# A nanobody against a bacterial antitoxin

The target is a bacterial antitoxin, or possibly one domain of it. The site is a patch of loops and neighboring helices where charged side chains lie beside nonpolar and aromatic ones.

Target sequence: MPTKEERLMDEQLWQRITMDPKVMVGKPVIRGTRVPVELIVRMLAQGIPEGDILREYPRLQPEDIRAALTYAARVLAQEDVFPLSTPA

The binder is a nanobody (VHH), numbered sequentially along its chain rather than by an antibody scheme.

Starting sequence: EVQLAESGGGLVEPGGSLRLSCAASGRSVSDMDMGWGRQAPGKQRELVATINIDGSTNYVDSVKGRFTISRDNAKNTVYLQMNSLKPEDTAVYYCNAEYYDDSGDFLPSWGQGTQVTVSS

Structure prediction before any mutation:
């Protein structure tokens, strides 16, 4: 089970994500930017180093990388949020 | 593709003013998050001023009250008015954009830079 300090850190990271219907049709973005959470996750999955992500998107902070991963983990833990593909 | 062209840099005495221009092509400046970064010798490039799609602006503390970012949609140009310049403002200044391309990918673009030198 996560410690109290780990839960407080996760809550702080969660607060870095926002969904505004006026921004990317409500898709999750990093607060204060329009950088999509999914873009950060895709770049990490492609093996792009965190330092290169931050250089390429300078509005991001290092904590935003961790926030994107925290968001993704919480979405996956809820299983019934979205299917992986759309039936025909 | 978005292309950015900076101009207006130069040599100026401390306390002086310069206005940098960034002409954009390929997309309207009203559809992009625009900004100015700067890179001093031996330092990393850092954003100093931004203007978002909604028109809101942000500045780093070291330039607040001295620099003003603005945009002119008709000229598709973003400006950085720099007043009360200090030697510490000496750097190459780069225009920056972040935007969605036609494929839905979120991309950055940077200009080639314009040198600003503040020398007593």
């Amino acid at each position: 089970m996560p410690t109290k300090e780990e839960r407080l850190m996760d809550e702080q990271l969660w607060q870095r994500i926002t969904m505004d219907p006026k921004v990317m049709v409500g898709k999750p973005v990093i607060r204060g930017t329009r950088v999509p959470v999914e873009l950060i996750v895709r770049m990490l999955a492609q093996g792009i180093p965190e330092g290169d992500i931050l250089r390429e998107y300078p509005r991001l902070q290092p904590e935003d990388i961790r926030a994107a991963l925290t968001y993704a983990a919480r979405v996956l833990a809820q299983e019934d949020v979205f299917p992986l593909s759309t039936p025909a | 593709e978005v292309q950015l062209a900076e101009s207006g840099g130069g040599l100026v005495e401390p306390g002086g003013s310069l206005r940098l221009s960034c002409a954009a092509s390929g997309r309207s400046v009203s559809d992009m998050d625009m900004g100015w970064g700067r890179q001093a010798p031996g330092k990393q490039r850092e954003l100093v001023a931004t203007i978002n799609i909604d028109g809101s602006t942000n500045y780093v503390d070291s330039v607040k009250g001295r620099f003003t970012i603005s945009r002119d949609n008709a000229k598709n140009t973003v400006y950085l008015q720099m007043n009360s310049l200090k030697p510490e403002d000496t750097a190459v200044y780069y225009c920056n954009a972040e935007y969605y391309d036609d494929s839905g990918d979120f991309l950055p673009s940077w200009g080639q830079g314009t040198q600003v030198t503040v020398s007593s």

All structures and changes in binding described here are computer predictions, and none is a laboratory measurement. Each trial makes substitutions in the binder and is compared with the baseline, the best design up to that point.

## CDR3 and the target's loops

What happens when the starting design takes E98I and Y100L together?

The variant ranks far lower, and the prediction cannot place it reliably on the target. In the baseline, binder E98 forms a salt bridge with target R59, while binder Y100 lies against target M24, R34 and P36. Isoleucine cannot pair with an arginine's charge, a plausible cause, though the two substitutions are not separated.

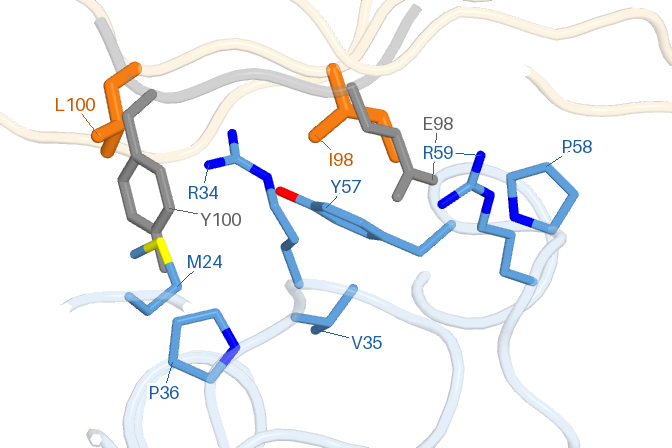
E98I and Y100L near target M24, R34, P36 and R59, with old side chains gray, new ones orange and target residues blue. In every panel, a dashed line is a polar contact in that particular model; the discussion ignores those that don't recur across predictions.

How does the design fare with D33Q and P108R?

It comes out far behind in the prediction, with no dependable binding mode. Binder D33 normally makes a salt bridge to target R34 and a backbone hydrogen bond to target R59, and binder P108 rests on target Y57. Removing a negative charge while adding a positive one probably suits this arginine-rich site poorly.

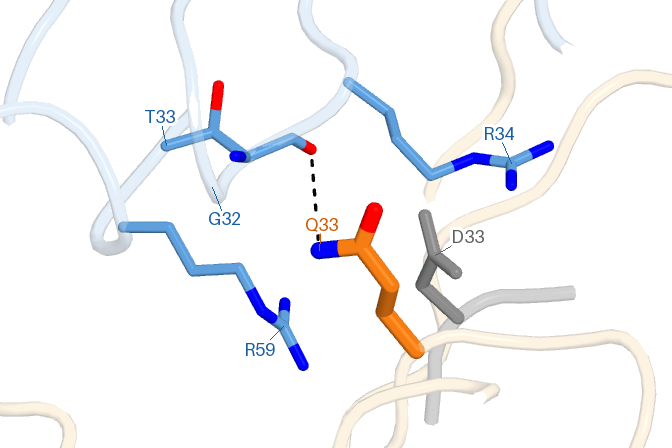
D33Q with target G32, T33, R34 and R59.

What do Y100V and F106Y do in CDR3?

This pair ranks higher and becomes the baseline. Binder V100 keeps the contact with target M24 but gives up R34 and P36. Binder Y106 retains the phenylalanine's packing against target R34, V35, P36, L39 and Y57, plus its backbone hydrogen bond to Y57, and also reaches M24. The smaller neighbor may leave the ring more room, but neither substitution can be credited alone.

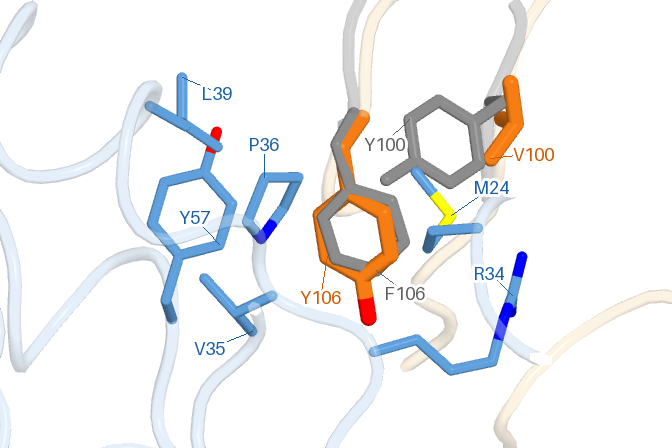
F106Y and Y100V among target M24, R34, V35, P36, L39 and Y57.

What is the effect of T50I with P108L?

The design falls far behind in the prediction. Binder I50 packs against target R59, which threonine only grazed, while binder L108 keeps target Y57 but loses E56. Binder R45 and W110 gain polar contacts with target E56, yet binder D33 and M34 lose their backbone hydrogen bonds to target R59, and binder I53 leaves target R34. The bulkier side chains may shift the nanobody away from both arginines.

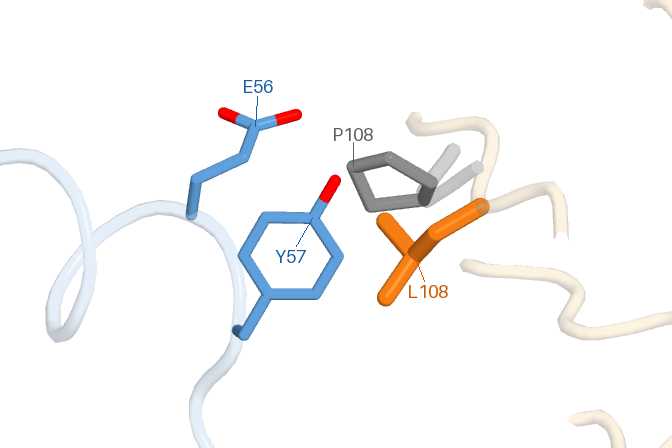
P108L beside target E56 and Y57.

## The CDR1 side of the interface

Where do D33K and T50P leave the design?

They leave it ranked far lower, without a trustworthy pose. Lysine puts a positive charge where binder D33 paired with target R34, so repulsion is likely. Binder T50 hardly meets target R59, but a proline there could distort the strand. Either substitution might be responsible.

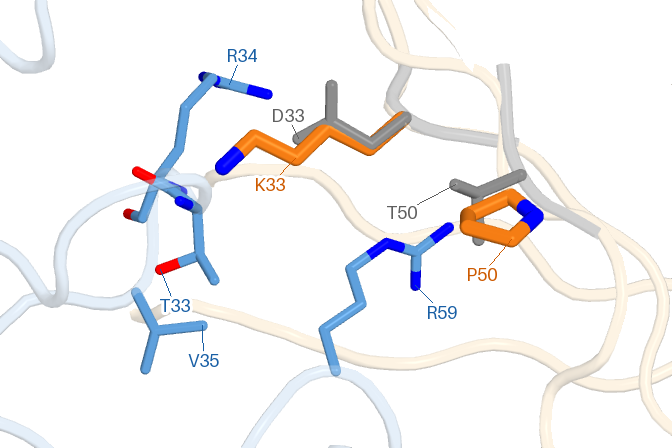
D33K and T50P near target T33, R34, V35 and R59, with the variant laid onto the earlier design's pose.

What does G35Q do by itself?

It ranks lower than the baseline. Where glycine only brushed target R59, binder Q35 packs against it and forms a hydrogen bond, and binder D33 gains a salt bridge to it. However, that arginine loses its hydrogen bonds to binder N96 and to the backbone at binder D33 and M34. Binder R45 also comes close to the like-charged target R55. The new contacts appear to displace a more favorable arrangement.

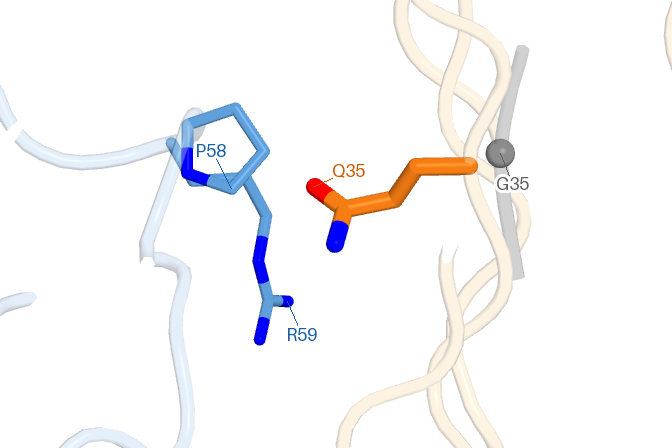
G35Q beside target P58 and R59.

How does the combination of D33Y, L107F and P108A compare?

It comes out far behind, and the modelled complex is too uncertain to read. Tyrosine cannot reproduce the salt bridge from binder D33 to target R34. In the baseline, binder L107 only skims target Y57, while binder P108 sits on target E56 and Y57. The missing acid is a reasonable suspect, but the CDR3 substitutions could also contribute.

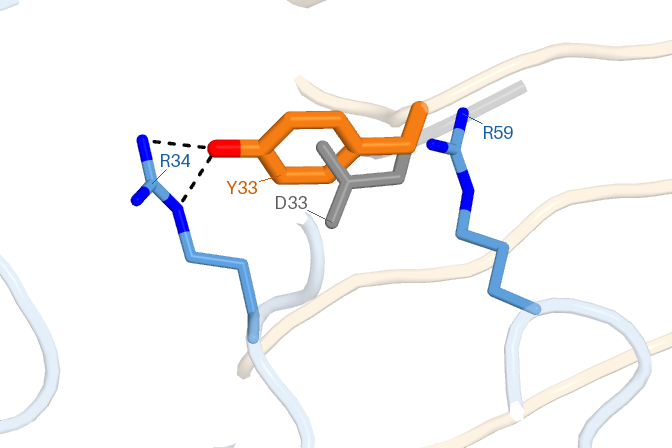
D33Y with target R34 and R59.

## CDR3 beside target E56 and Y57

What follows from E98M, Y106F and P108A?

The trio ranks far lower, with no reliable placement. Position 106 returns to the starting phenylalanine, which already packed well, and alanine trims the side chain lying on target E56 and Y57. Methionine, like isoleucine earlier, removes the salt bridge from binder E98 to target R59. That shared loss suggests the charge matters, although neither trial isolates it.

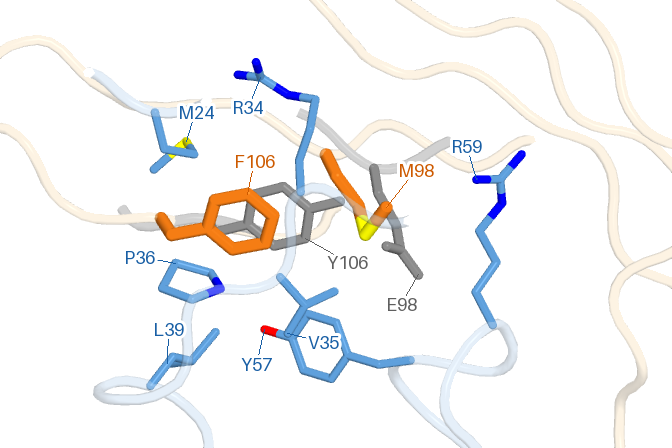
Y106F and E98M with target M24, R34, V35, P36, L39, Y57 and R59.

What comes of pairing N52W with P108Q?

The variant lands far behind in the prediction, and its position on the target is unresolved. Binder N52 has no consistent target contact in the baseline, so no lost bond explains an effect there. Tryptophan may be too bulky, or the longer, polar glutamine may fit poorly where binder P108 meets target E56 and Y57.

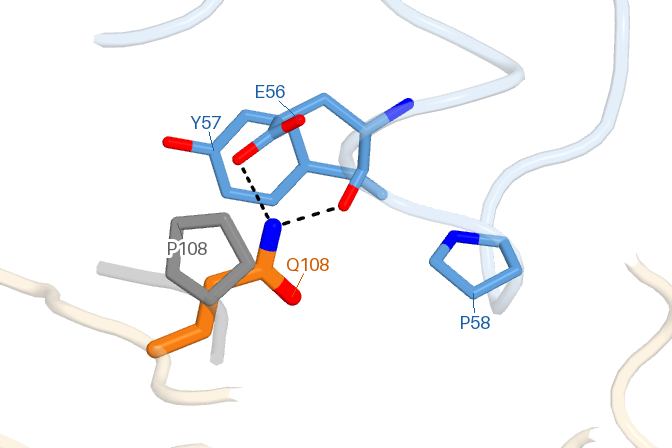
P108Q near target E56, Y57 and P58.

What about P108Y alone?

This single substitution ranks far lower and yields no credible pose. Proline offers a compact surface to target E56 and Y57. A tyrosine ring needs much more space, and arginine, leucine and glutamine here also appeared in low-ranking variants, so room at this position is probably limited.

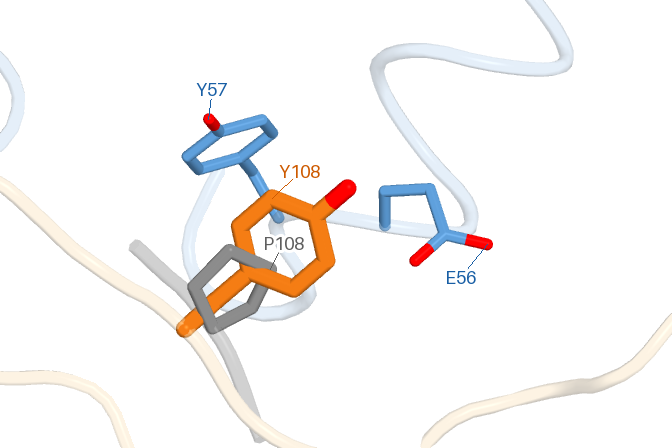
P108Y beside target E56 and Y57.

## Around target R34 and R59

How does the design respond to D33G alone?

It drops far behind, and the prediction finds no convincing complex. Glycine removes the carboxylate that pairs with target R34 and may also loosen the backbone that bonds to target R59. Since it adds no bulk, crowding is an unlikely cause. Together with the glutamine, lysine and tyrosine variants, this points to a need for the aspartate itself.

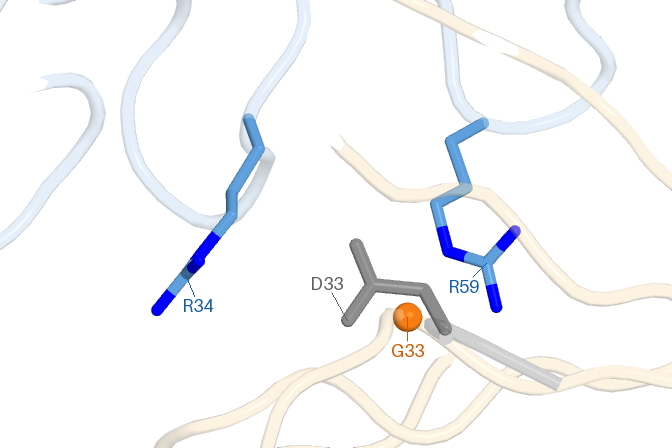
D33G with target R34 and R59.

What happens with M34G, N96L and V100D?

The design ranks far lower, and its docking is uncertain. In the baseline, binder N96 and the backbone of binder M34 hydrogen-bond to target R59, and binder V100 touches target M24. Glycine may destabilize the fold, leucine's side chain cannot hydrogen-bond, and aspartate sets a charge against a nonpolar partner. Their separate effects are unknown.

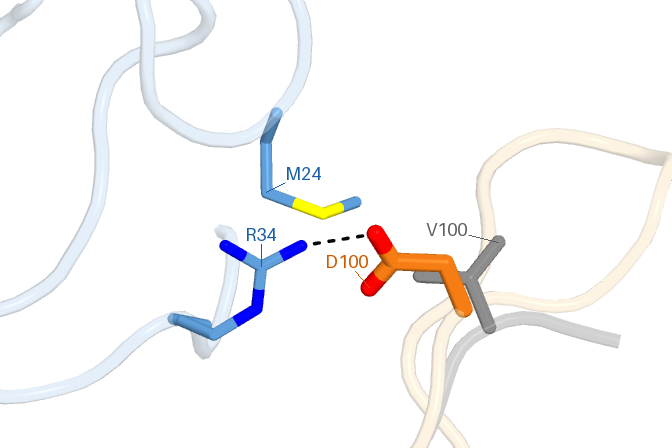
V100D near target M24 and R34.

What does N96H do on its own?

It comes out ahead in the prediction and is carried forward. Binder H96 trades the asparagine's hydrogen bond with target R59 for one to the backbone of target E56, and its ring packs against target P58. Target R59 loses the backbone bond from binder D33 and packing from binder E98, but gains packing from binder T50 and a hydrogen bond from binder N52. Histidine seems to suit the spot by offering both a flat surface and a polar group.

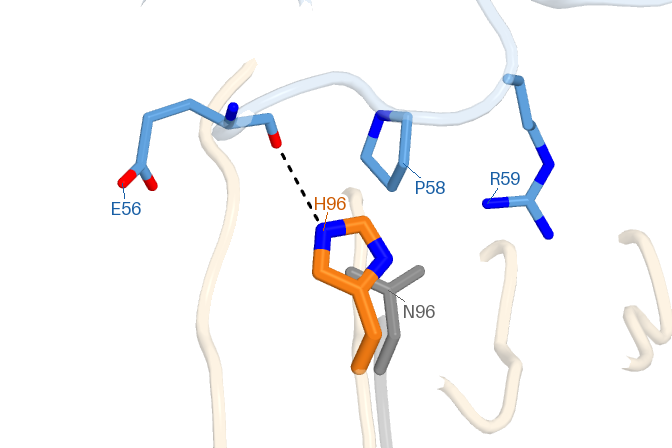
N96H among target E56, P58 and R59.

## Along the CDR3 loop

How do Y99W, L107P and P108A fare together?

They rank higher, and all three enter the baseline. Their own contacts hardly change: binder W99 only grazes target R34, P107 only grazes target Y57, and A108 still rests on target E56 and Y57. Elsewhere, binder D105 gains a salt bridge with target R42, and binder W110 gains a hydrogen bond to the backbone of target R55. Moving the proline may reshape the loop, though no substitution is isolated. Alanine at 108 is evidently tolerated here, despite appearing in two low-ranking variants.

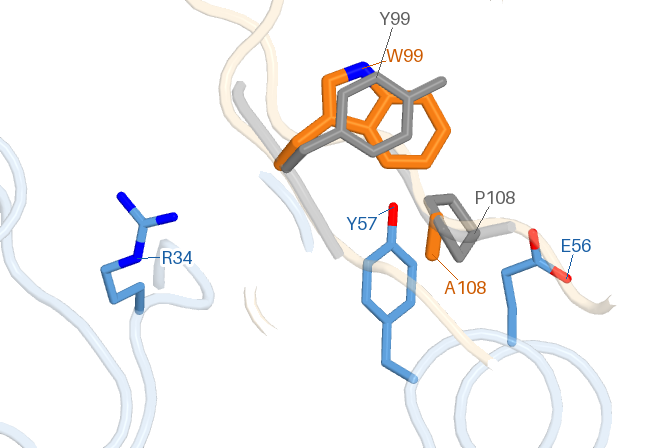
P108A and Y99W with target R34, E56 and Y57.

What is the result of D105T?

The variant comes out far behind the baseline. Binder T105 hydrogen-bonds to the backbone of target R34 and packs against target Y57, but the salt bridge to target R42 is gone. Because this is the only substitution, the charge pair looks more valuable than the contacts replacing it.

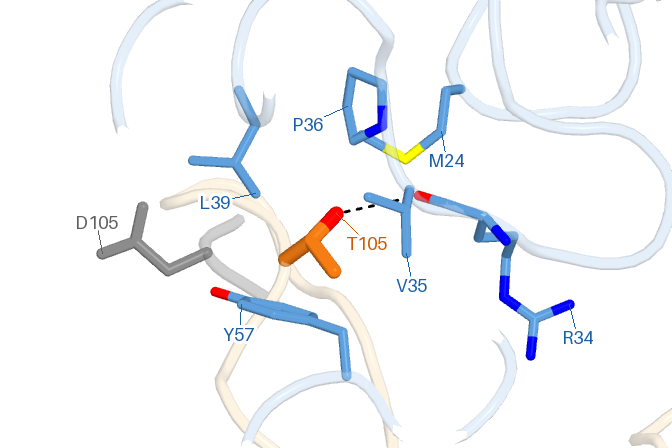
D105T near target R34, V35, P36, L39 and Y57, with the old binder laid onto the new pose.

Where do M34W, T50E and H96M place the design?

They place it far lower in the ranking. Binder W34 keeps the backbone bond to target R59, and binder E50 adds a salt bridge to it. Binder M96 still touches target P58 but loses the hydrogen bond to the backbone of target E56, and binder W110 moves its backbone partner from target R55 to E56. The lost histidine or the bulky tryptophan may be responsible, but the contacts do not settle it.

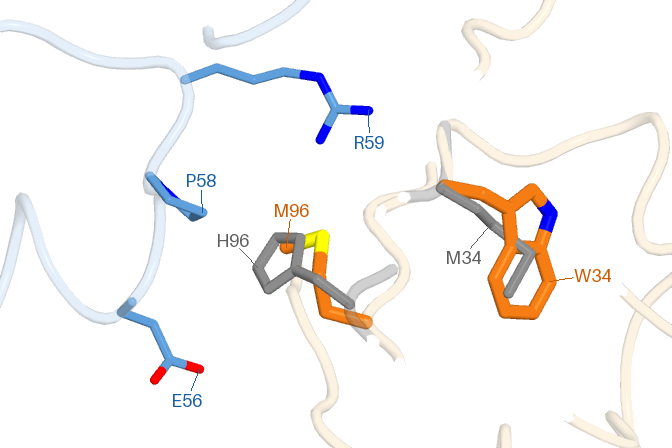
H96M and M34W with target E56, P58 and R59.

What do two tryptophans, G104W and Y106W, bring?

The pair finishes far behind in the prediction. Binder G104 hardly touched target K27, whereas W104 makes a backbone hydrogen bond to it and packs against target V25. Binder W106 keeps the tyrosine's contacts and adds target M24. These contacts do not explain the drop, though two large rings could strain the loop.

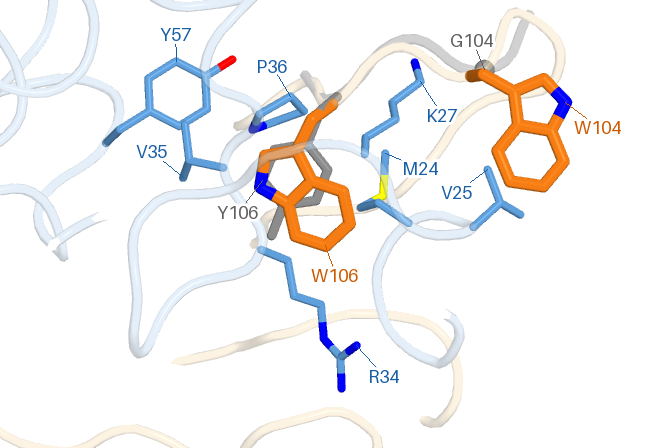
Y106W and G104W among target M24, V25, K27, R34, V35, P36 and Y57.

How does the design do with I51E, V100L and Y106Q?

It ranks far lower. Binder E51, like isoleucine, only skims target R59, and binder L100 still meets target M24. Binder Q106 keeps target R34 and the backbone bond to target Y57, but no longer packs against target V35, P36, L39 or Y57. Losing the ring is the likeliest cause, though the other substitutions may contribute.

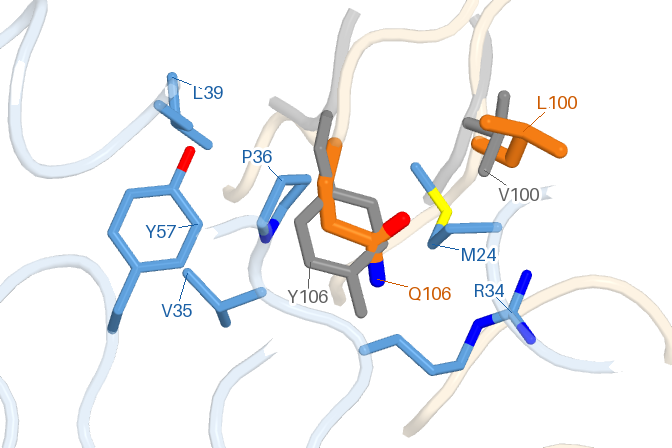
Y106Q and V100L with target M24, R34, V35, P36, L39 and Y57.

## The whole interface

The best design overall carries N96H, Y99W, Y100V, F106Y, L107P and P108A. It ranks far higher than the starting design, and its interface is predicted with confidence.

Final sequence: EVQLAESGGGLVEPGGSLRLSCAASGRSVSDMDMGWGRQAPGKQRELVATINIDGSTNYVDSVKGRFTISRDNAKNTVYLQMNSLKPEDTAVYYCHAEWVDDSGDYPASWGQGTQVTVSS

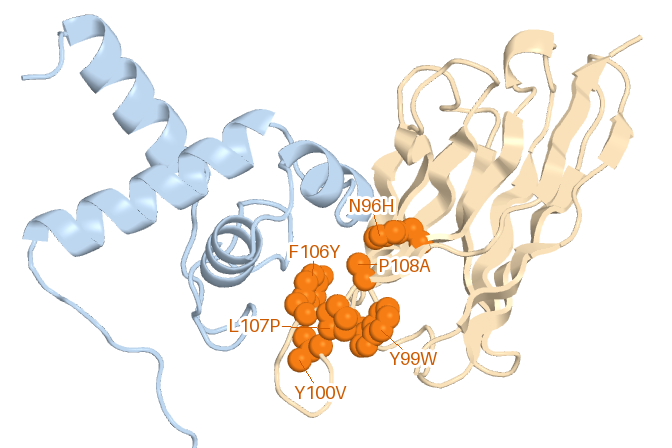
The final complex, with the target pale blue, the binder pale orange and side chains that differ from the start as orange spheres.

The predictions favor acidic binder residues facing three target arginines: D33 for R34, D105 for R42 and E98 for R59. The first two are supported by single substitutions, and E98 only by combinations. Target R59 is further held by binder T50, N52 and the backbone of M34.

They also favor an aromatic ring at binder 106, tyrosine in the best design, against target V35, P36, L39 and Y57, with valine at binder 100 touching target M24. Along target R55 to P58, the preferred arrangement has histidine at binder 96, a small residue at 108 and framework W110 bonding to the target's backbone.

The changes to avoid, by these predictions, are removing those acids, enlarging binder 108 and putting glutamine in place of binder G35. Added contacts are no guarantee of stronger predicted binding, especially when they displace existing salt bridges or backbone hydrogen bonds.